# Editing an antibody against a DUF427 protein

An arginine on a β-strand anchors this binding site, offering a charged side chain for salt bridges and a backbone for hydrogen bonds. It belongs to a DUF427 domain-containing protein from Alphaproteobacteria, and the binder is an antibody Fv. All structures and binding outcomes here are computer predictions, not measurements.

Target: MFVASLGDTVIAKSEDCLVIENNIYFPENDVKTEYLFQTETLTRCPWKGMATYFDIKTMENSVKDGAWSYLRPKSKAKRIKGHIAFWKDVVVKELPAN

Starting design: VH: QVQLVQSGAEVKKPGASVKVSCKASGYTFTDDDIQWVRQAPGQGLEWMGEIVPGVNSIEYTENFKDRVTMTRDTSTSTVYMELSSLRSEDTAVYYCARGLSYTRGKVSKDVWGQGTLVTVSS VL: DIQMTQSPSSLSASVGDRVTITCGASENIEYALNWYQQKPGKAPKLLIYGAKKLYDGVPSRFSGSGSGTDFTLTISSLQPEDFATYYCQNALSPVSTFGQGTKVEIK

A model of the two together, with the target as the first chain:
Amino acid sequence: MFVASLGDTVIAKSEDCLVIENNIYFPENDVKTEYLFQTETLTRCPWKGMATYFDIKTMENSVKDGAWSYLRPKSKAKRIKGHIAFWKDVVVKELPAN
Amino acid sequence: QVQLVQSGAEVKKPGASVKVSCKASGYTFTDDDIQWVRQAPGQGLEWMGEIVPGVNSIEYTENFKDRVTMTRDTSTSTVYMELSSLRSEDTAVYYCARGLSYTRGKVSKDVWGQGTLVTVSS
Amino acid sequence: DIQMTQSPSSLSASVGDRVTITCGASENIEYALNWYQQKPGKAPKLLIYGAKKLYDGVPSRFSGSGSGTDFTLTISSLQPEDFATYYCQNALSPVSTFGQGTKVEIK
């Protein structure tokens, strides 16, 4: 299980994440999208396609372009469609197994 | 230097196939995609498809999906575009181009091959 | 596949003129739009990527604007070397398309 947090605020929590190139991709339904605001920032990965970016805004913290998603991934990356990954000040931790 | 060098001009009859090569140099061939774009005489640019050599991921437009085949040879850093069942309207210059890779603050170099004229004469 | 429609198909202008070219997408492509310049007998050259970002080495008289379905390329003061054909490209994955082109000619 993975948890993404900005400060003390949990932004996402999921048992169904995908791990691709050391990035943790959360299913959209497991993300608190009320904290995410799409920006005009785009990046292009040759094999994943165009990544859309989001500002993250909580009551106490904000991060510009702190999340990205491949809304229209290329064929080899279909599985990450609509999944959300985080970086910058967003901390992603795996919950301990016993 | 990043370069894309294409095979030479070809003359074909209707119904034949043509295979155009595009050899990449000056960058890591497996890191980027290569797109194919054609231009008929006096006409605009027409995107045909792309290949990502490193993962062999291929996309075609609807217009070409039944007649085009893209392949690559990683040992020679070369991609190929084969167009079958040629018609006179397929007469065009065929370009390969490096796909843009960009992150915030950086963009890959825009590089096009020199173009390959394919003439389909009846 | 997303259709890209440029307007006008051609225009005549003088050196020093301000030129605007529009590009319409049949679906929302966000900011995933490139602009290219092509001279006769040459491969296209990138001017603008991501709707408004200027490619390295391109003169600042070129600018791009718009998002979603409506985009504009502007040349603030046309120079002799700017007489060419201009294309927009939908760069939204997985499939791309070009507009039909806009020829800018000497008046």
């Amino acid at each position: 299980m993975f948890v993404a947090s900005l400060g003390d605020t949990v932004i996402a929590k999921s048992e169904d994440c995908l791990v691709i190139e050391n990035n943790i991709y959360f299913p959209e339904n497991d993300v608190k999208t009320e904290y995410l605001f799409q920006t005009e920032t785009l990046t292009r990965c040759p094999w994943k396609g165009m990544a859309t970016y989001f500002d993250i805004k909580t009551m106490e913290n904000s991060v510009k372009d702190g999340a990205w998603s491949y809304l229209r991934p290329k064929s080899k990356a279909k599985r990450i469609k609509g999944h959300i990954a985080f970086w910058k000040d967003v901390v992603v931790k795996e919950l301990p197994a016993n | 230097q990043v370069q894309l060098v294409q095979s030479g001009a070809e003359v074909k009859k209707p119904g034949a196939s043509v295979k155009v090569s595009c050899k990449a140099s000056g960058y890591t061939f497996t890191d980027d995609d290569i797109q194919w774009v054609r231009q008929a005489p006096g006409q605009g640019l027409e995107w045909m498809g792309e290949i990502v050599p490193g993962v062999n991921s291929i996309e075609y437009t609807e217009n070409f999906k039944d007649r085009v085949t893209m392949t690559r040879d990683t040992s020679t850093s070369t991609v190929y575009m084969e167009l079958s069942s040629l018609r006179s309207e397929d007469t065009a210059v065929y370009y390969c181009a490096r796909g843009l890779s960009y992150t915030r603050g950086k963009v890959s170099k825009d590089v096009w091959g020199q173009g390959t004229l394919v003439t389909v004469s009846s | 596949d997303i259709q890209m429609t440029q307007s006008p198909s051609s225009l005549s202008a003088s050196v020093g003129d301000r030129v605007t070219i529009t590009c319409g997408a049949s679906e929302n492509i966000e900011y995933a739009l490139n602009w290219y310049q092509q001279k006769p007998g040459k491969a296209p050259k990138l001017l603008i990527y991501g709707a408004k970002k200027l490619y390295d080495g391109v003169p600042s008289r070129f600018s791009g604007s718009g998002s979603g379905t409506d985009f504009t390329l502007t040349i603030s003061s046309l120079q002799p070397e700017d007489f060419a054909t201009y294309y927009c490209q939908n760069a939204l994955s997985p499939v791309s398309t070009f507009g039909q082109g806009t020829k800018v000619e000497i008046k």

Antibody residues carry H: or L: for heavy or light chain and are numbered sequentially along each; target residues have no prefix. Each variant is built on and compared with the baseline, the best design so far.

## H:Val52→Thr

In CDR-H2, H:Val52 rests against the target's loop residues Pro46 and Trp47. Threonine is a predicted gain for binding. It keeps that packing and hydrogen-bonds to the Pro46 backbone, probably benefiting from a hydroxyl on a valine-like shape. This becomes the baseline.

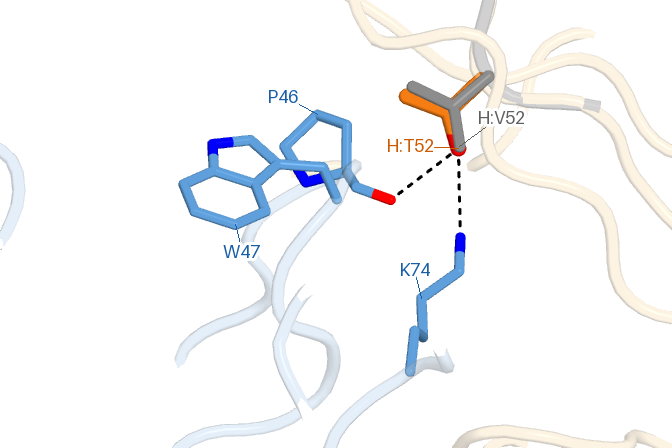
H:Val52→Thr beside Pro46 and Trp47, with the old side chain gray, the new one orange and target residues blue. The close-ups each come from a single predicted structure, whose polar contacts are dashed; only those that persist from model to model count as bonds in the text.

## H:Glu59→Thr, H:Leu100→Met and L:Lys52→Ile

H:Glu59 touches Lys74 and hydrogen-bonds to Ser75, the H:Leu100 backbone bonds to Arg44, and L:Lys52 forms a salt bridge with Glu40. The modelled outcome is a large loss. All those polar links disappear, a likely cause, though no single edit can be blamed.

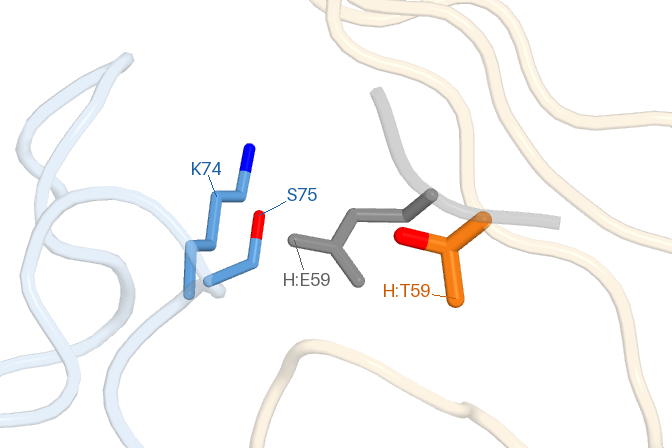
H:Glu59→Thr beside Lys74 and Ser75.

## H:Asp32→Ser, H:Leu100→Phe and L:Pro94→Met

H:Asp32 grazes Pro46, H:Leu100 bonds to Arg44, and L:Pro94 lies against Lys74. Introducing these edits is expected to lower binding. Methionine still meets Lys74, but phenylalanine loses the backbone bond, perhaps because its ring shifts CDR-H3.

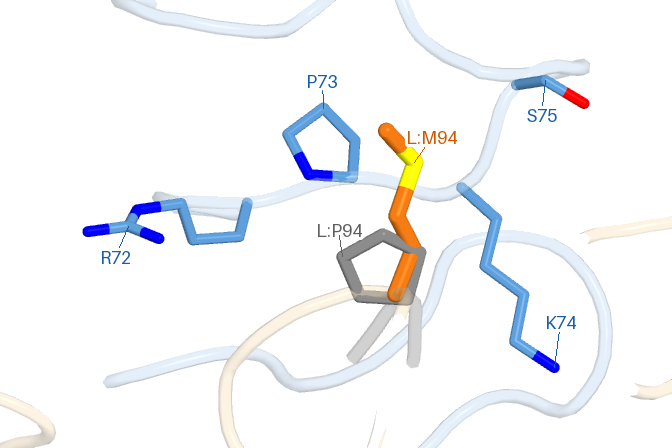
L:Pro94→Met beside the loop from Arg72 to Ser75.

## H:Ser57→Gln, H:Tyr102→Asp and H:Thr103→Tyr

H:Ser57 contacts Ser75 and Lys76, H:Tyr102 covers Thr43, Arg44 and Met50, and H:Thr103 skims Thr43. In a word, the prediction is worse. Glutamine adds hydrogen bonds to the target backbone, but aspartate keeps only its backbone bond with Arg44. Losing the aromatic packing plausibly outweighs the additions.

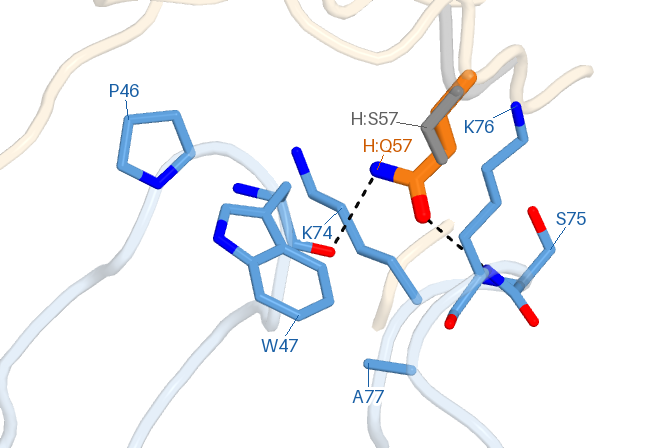
H:Ser57→Gln among Trp47, Lys74, Ser75 and Lys76.

## H:Leu100→Phe, H:Ser101→Thr and H:Tyr102→Arg

This CDR-H3 stretch bonds to Arg44 and touches Thr43, Pro46 and Met50. Rewriting it is a computed loss for binding. Threonine meets Arg44, but H:Phe100 loses its backbone bond and arginine fails to reproduce tyrosine's packing. Either could account for the drop.

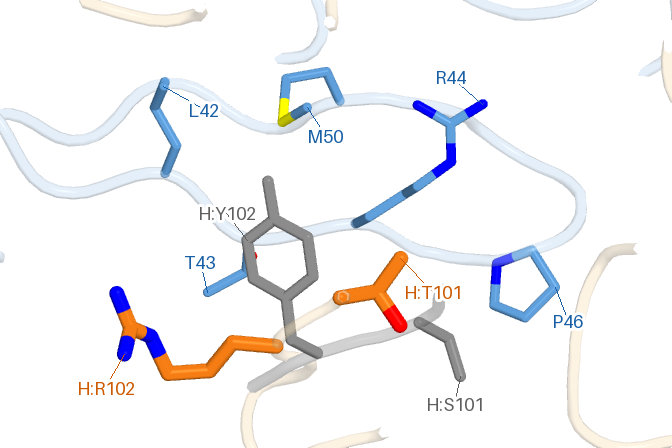
H:Tyr102→Arg and H:Ser101→Thr near Thr43, Arg44, Pro46 and Met50.

## L:Ala32→Tyr, L:Leu92→Tyr and L:Ser93→Met

L:Ala32 brushes Leu42 and Met50, L:Leu92 leans on Arg72, and L:Ser93 bonds to the Met50 and Arg72 backbones. The predicted outcome for engagement is a large loss. L:Tyr32 packs against Leu42 and Met50, and the other new residues contact Arg72. So much added bulk may crowd the interface.

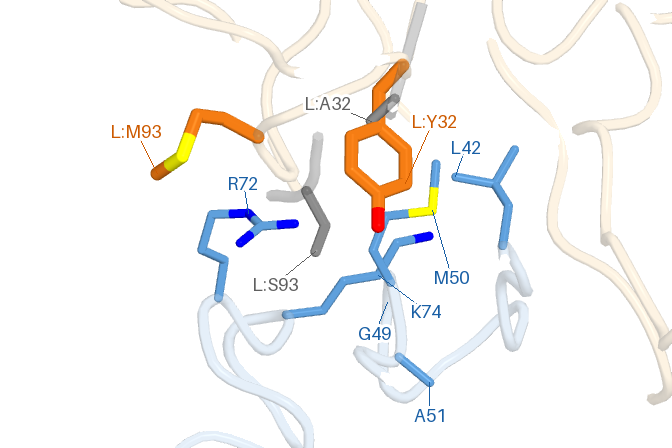
L:Ser93→Met and L:Ala32→Tyr near Leu42, Met50 and Arg72.

## L:Leu92→Phe

In CDR-L3, L:Leu92 contacts Arg72. Introducing phenylalanine is predicted to raise binding. The ring spans Leu71 and Arg72, while L:Ala32 settles against Met50 and L:Pro94 against Arg72. Broader packing apparently more than repays the loss of L:Ser93's hydrogen bonds. The edit joins the baseline.

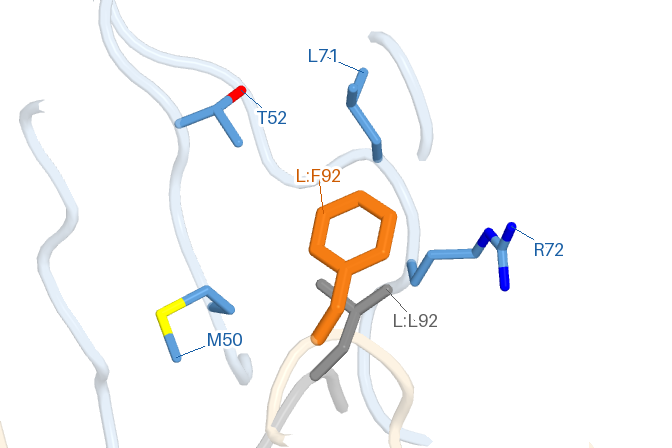
L:Leu92→Phe beside Met50, Leu71 and Arg72.

## H:Asp32→Tyr

H:Asp32, in CDR-H1, only just reaches Pro46. If I had to sum up the prediction in a word, it'd be neutral. Tyrosine makes equally little contact, which probably explains why, and the baseline stands.

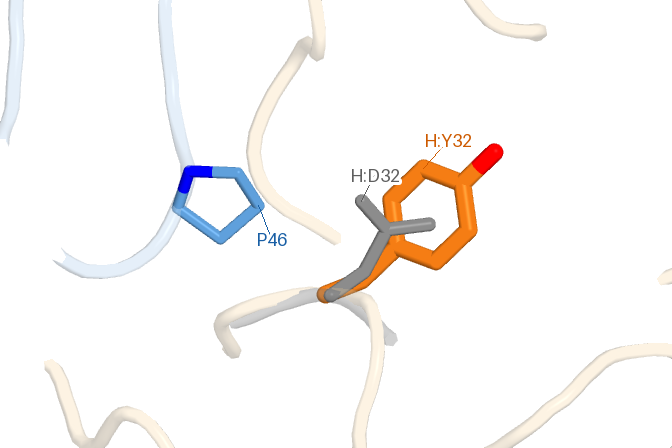
H:Asp32→Tyr near Pro46.

## H:Asp33→Gly

H:Asp33 forms salt bridges with Arg44 and Lys74. The edit is modelled as roughly binding-neutral and is not kept. Glycine gives up the bridges and merely grazes Pro46, so these contacts don't explain the result. Possibly H:Glu50, which pairs with the same residues, suffices.

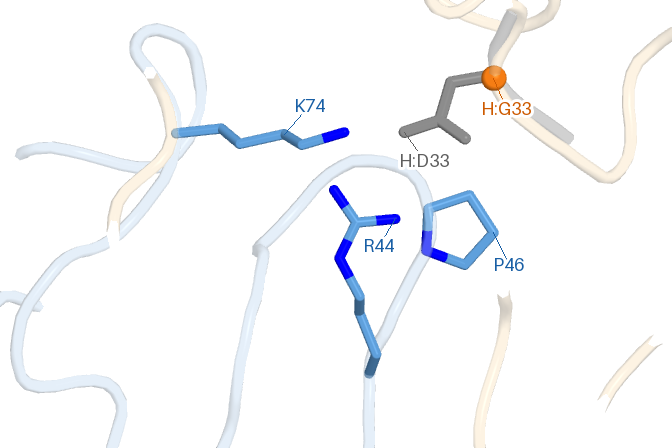
H:Asp33→Gly near Arg44, Pro46 and Lys74.

## L:Ala32→Ile

In CDR-L1, L:Ala32 now sits against Met50. The computed outcome is a large loss of engagement. Isoleucine also reaches Leu42, but heavy-chain contacts with Trp47, Ser75 and Arg44 drop away. A bigger side chain here may wedge the antibody out of position.

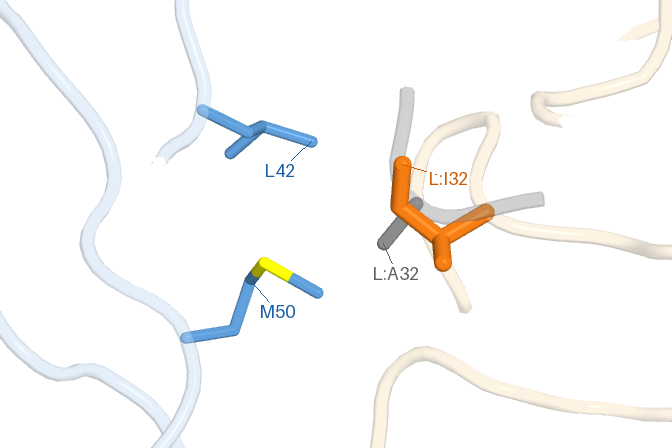
L:Ala32→Ile beside Leu42 and Met50.

## L:Ser93→Gln

In this baseline, L:Ser93 makes only glancing contact with Arg72. Introducing glutamine is expected to lower binding. It reaches Gly49 and Lys74, but neighbouring packing against Met50, Leu71 and Arg72 is lost. The longer side chain seems to undo the fit that came with L:Phe92.

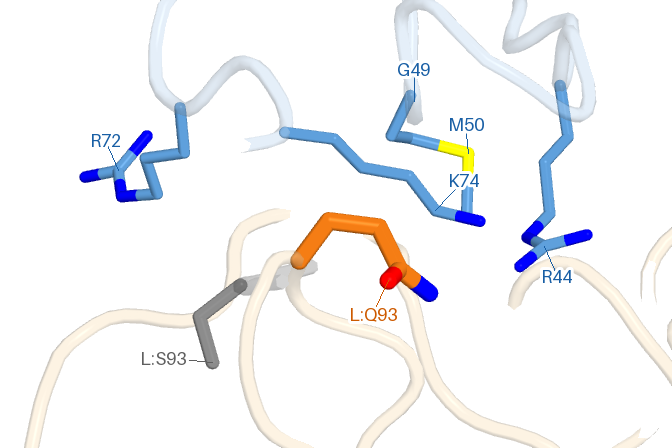
L:Ser93→Gln among Gly49, Met50, Arg72 and Lys74.

## H:Arg104→Pro

H:Arg104, in CDR-H3, lies against Trp87. In a word, the modelled effect is neutral. Proline touches Thr43 instead, and H:Ser101 slips off Pro46. The trade looks about even, and the baseline stays.

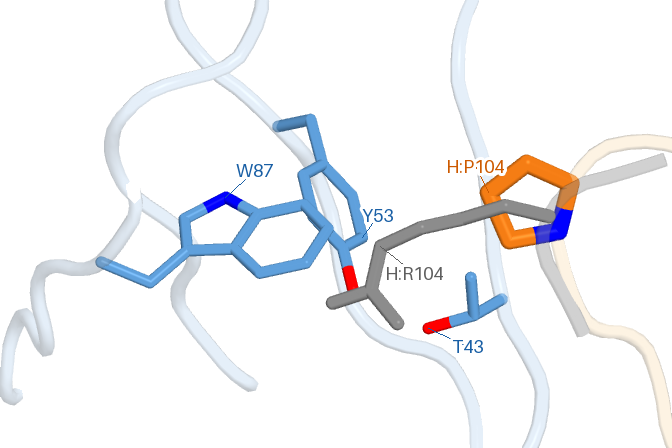
H:Arg104→Pro near Thr43, Tyr53 and Trp87.

## H:Asp33→Lys and L:Tyr31→Val

H:Asp33 pairs with Arg44 and Lys74, while L:Tyr31 covers Glu40 and Leu42. Together the edits are a large predicted loss for binding. The antibody cannot be placed reliably, so there are no contacts to interpret. Repulsion between lysine and the basic patch is plausible, though removing the tyrosine may contribute.

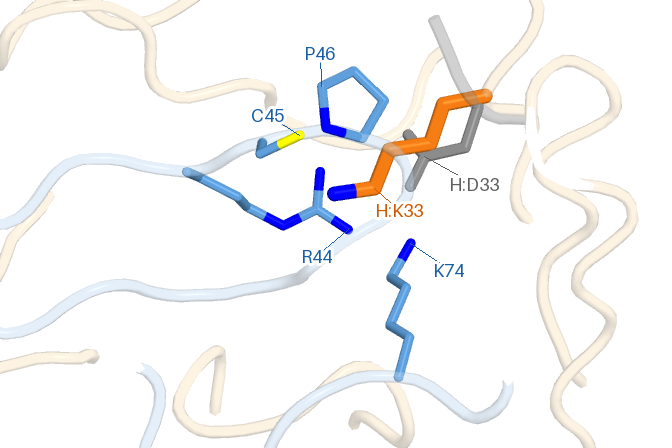
H:Asp33→Lys laid onto the earlier design's pose, near Arg44 and Lys74.

## L:Ala91→Glu and L:Ser96→Leu

In CDR-L3, L:Ala91 skims Met50 and L:Ser96 has no lasting target contact. The predicted outcome is an improvement. Glutamate packs against Arg44 and Met50 and forms a salt bridge with Arg44, which leucine only brushes. The charge pair is the likelier cause, though neither edit is tested alone. Both enter the baseline.

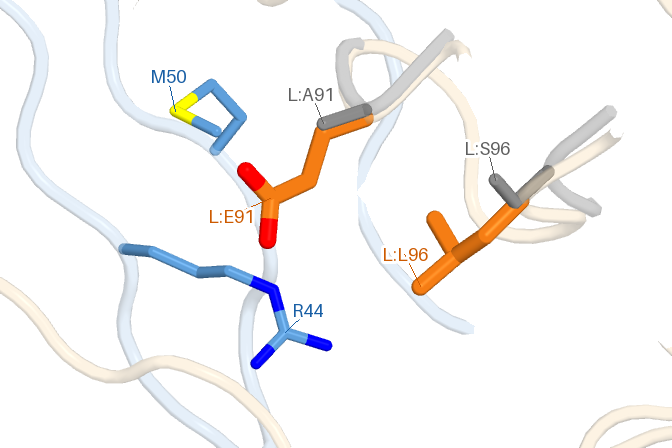
L:Ala91→Glu and L:Ser96→Leu beside Arg44 and Met50.

## H:Ser57→Ala

H:Ser57 now touches just Lys76. Introducing alanine is expected to leave binding about the same. That contact survives, suggesting the hydroxyl adds little. The baseline keeps serine.

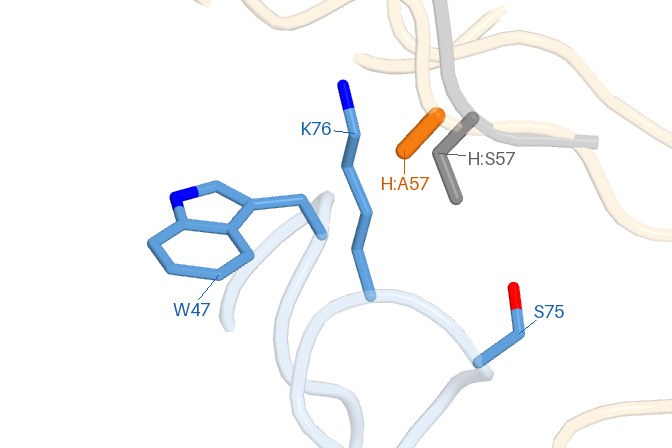
H:Ser57→Ala near Trp47, Ser75 and Lys76.

## H:Asp32→Tyr, H:Ser101→Ile and H:Arg104→Ile

H:Asp32 grazes Pro46, H:Ser101 brushes Arg44 and Pro46, and H:Arg104 rests on Trp87. My one-word summary of this prediction is better. H:Ile101 packs against Pro46 and H:Ile104 against Thr43, Tyr53 and Trp87, while H:Tyr32 stays peripheral. The tyrosine was neutral alone, so the isoleucines' nonpolar packing probably drives the gain. All three edits carry forward.

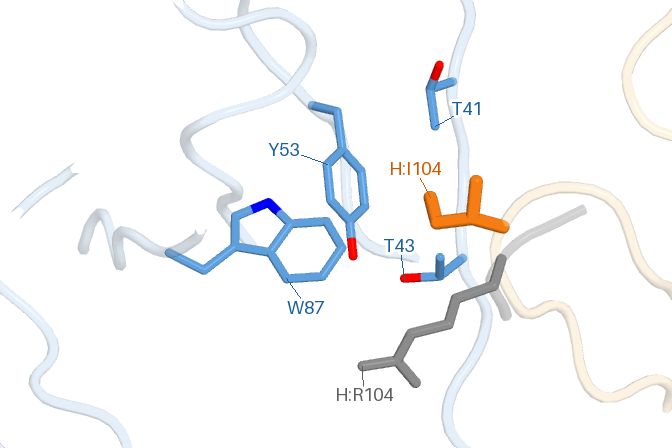
H:Arg104→Ile beside Thr43, Tyr53 and Trp87.

## H:Asp33→Glu, H:Leu100→Ser and L:Tyr31→Gln

H:Asp33 bridges Arg44 and Lys74, H:Leu100 bonds to Arg44, and L:Tyr31 touches Glu40. This variant is a computed loss for binding. The replacements preserve those contacts, but H:Glu50 loses its Arg44 salt bridge and H:Thr52 its Pro46 hydrogen bond, so the harm may be indirect.

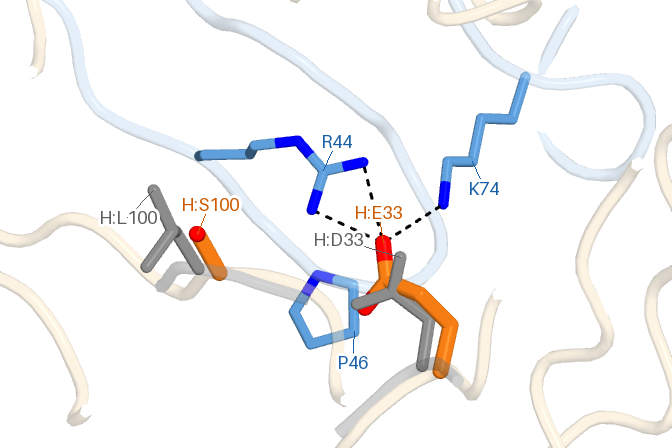
H:Asp33→Glu and H:Leu100→Ser near Arg44, Pro46 and Lys74.

## What this target wants

The best design combines H:Asp32→Tyr, H:Val52→Thr, H:Ser101→Ile, H:Arg104→Ile, L:Ala91→Glu, L:Leu92→Phe and L:Ser96→Leu. Its predicted binding is far better than the starting design's, and its interface is modelled with confidence.

Final design: VH: QVQLVQSGAEVKKPGASVKVSCKASGYTFTDYDIQWVRQAPGQGLEWMGEITPGVNSIEYTENFKDRVTMTRDTSTSTVYMELSSLRSEDTAVYYCARGLIYTIGKVSKDVWGQGTLVTVSS VL: DIQMTQSPSSLSASVGDRVTITCGASENIEYALNWYQQKPGKAPKLLIYGAKKLYDGVPSRFSGSGSGTDFTLTISSLQPEDFATYYCQNEFSPVLTFGQGTKVEIK

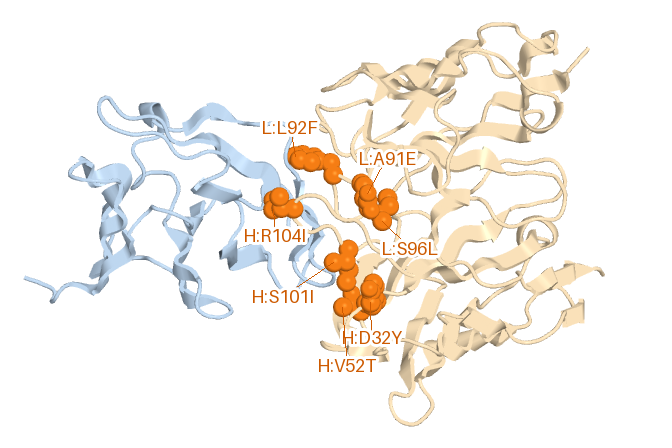
The final complex, with the target pale blue, the binder pale orange and side chains that differ from the start as orange spheres.

The predictions favor acidic side chains around Arg44 and Lys74, supplied by H:Glu50, L:Glu91 and H:Asp33, although the last can give way to glycine. They favor a CDR-H3 that holds Arg44 through the backbones of H:Leu100 and H:Tyr102, with the tyrosine ring covering the neighbouring strand residues. Every variant replacing either residue fares worse, though always alongside other edits. The same caveat applies to keeping H:Glu59 for Ser75, and L:Tyr31 and L:Lys52 for Glu40.

Around that centre, the predictions prefer a compact hydrogen-bond donor at H:52 for the Pro46 backbone, branched nonpolar residues at H:101 and H:104 for Pro46 and the Tyr53–Trp87 patch, and phenylalanine at L:92 for Leu71 and Arg72. They disfavor bulk at L:32 and L:93, and probably positive charge at H:33. On this surface, a new contact seems a poor bargain when it unseats the packing around it.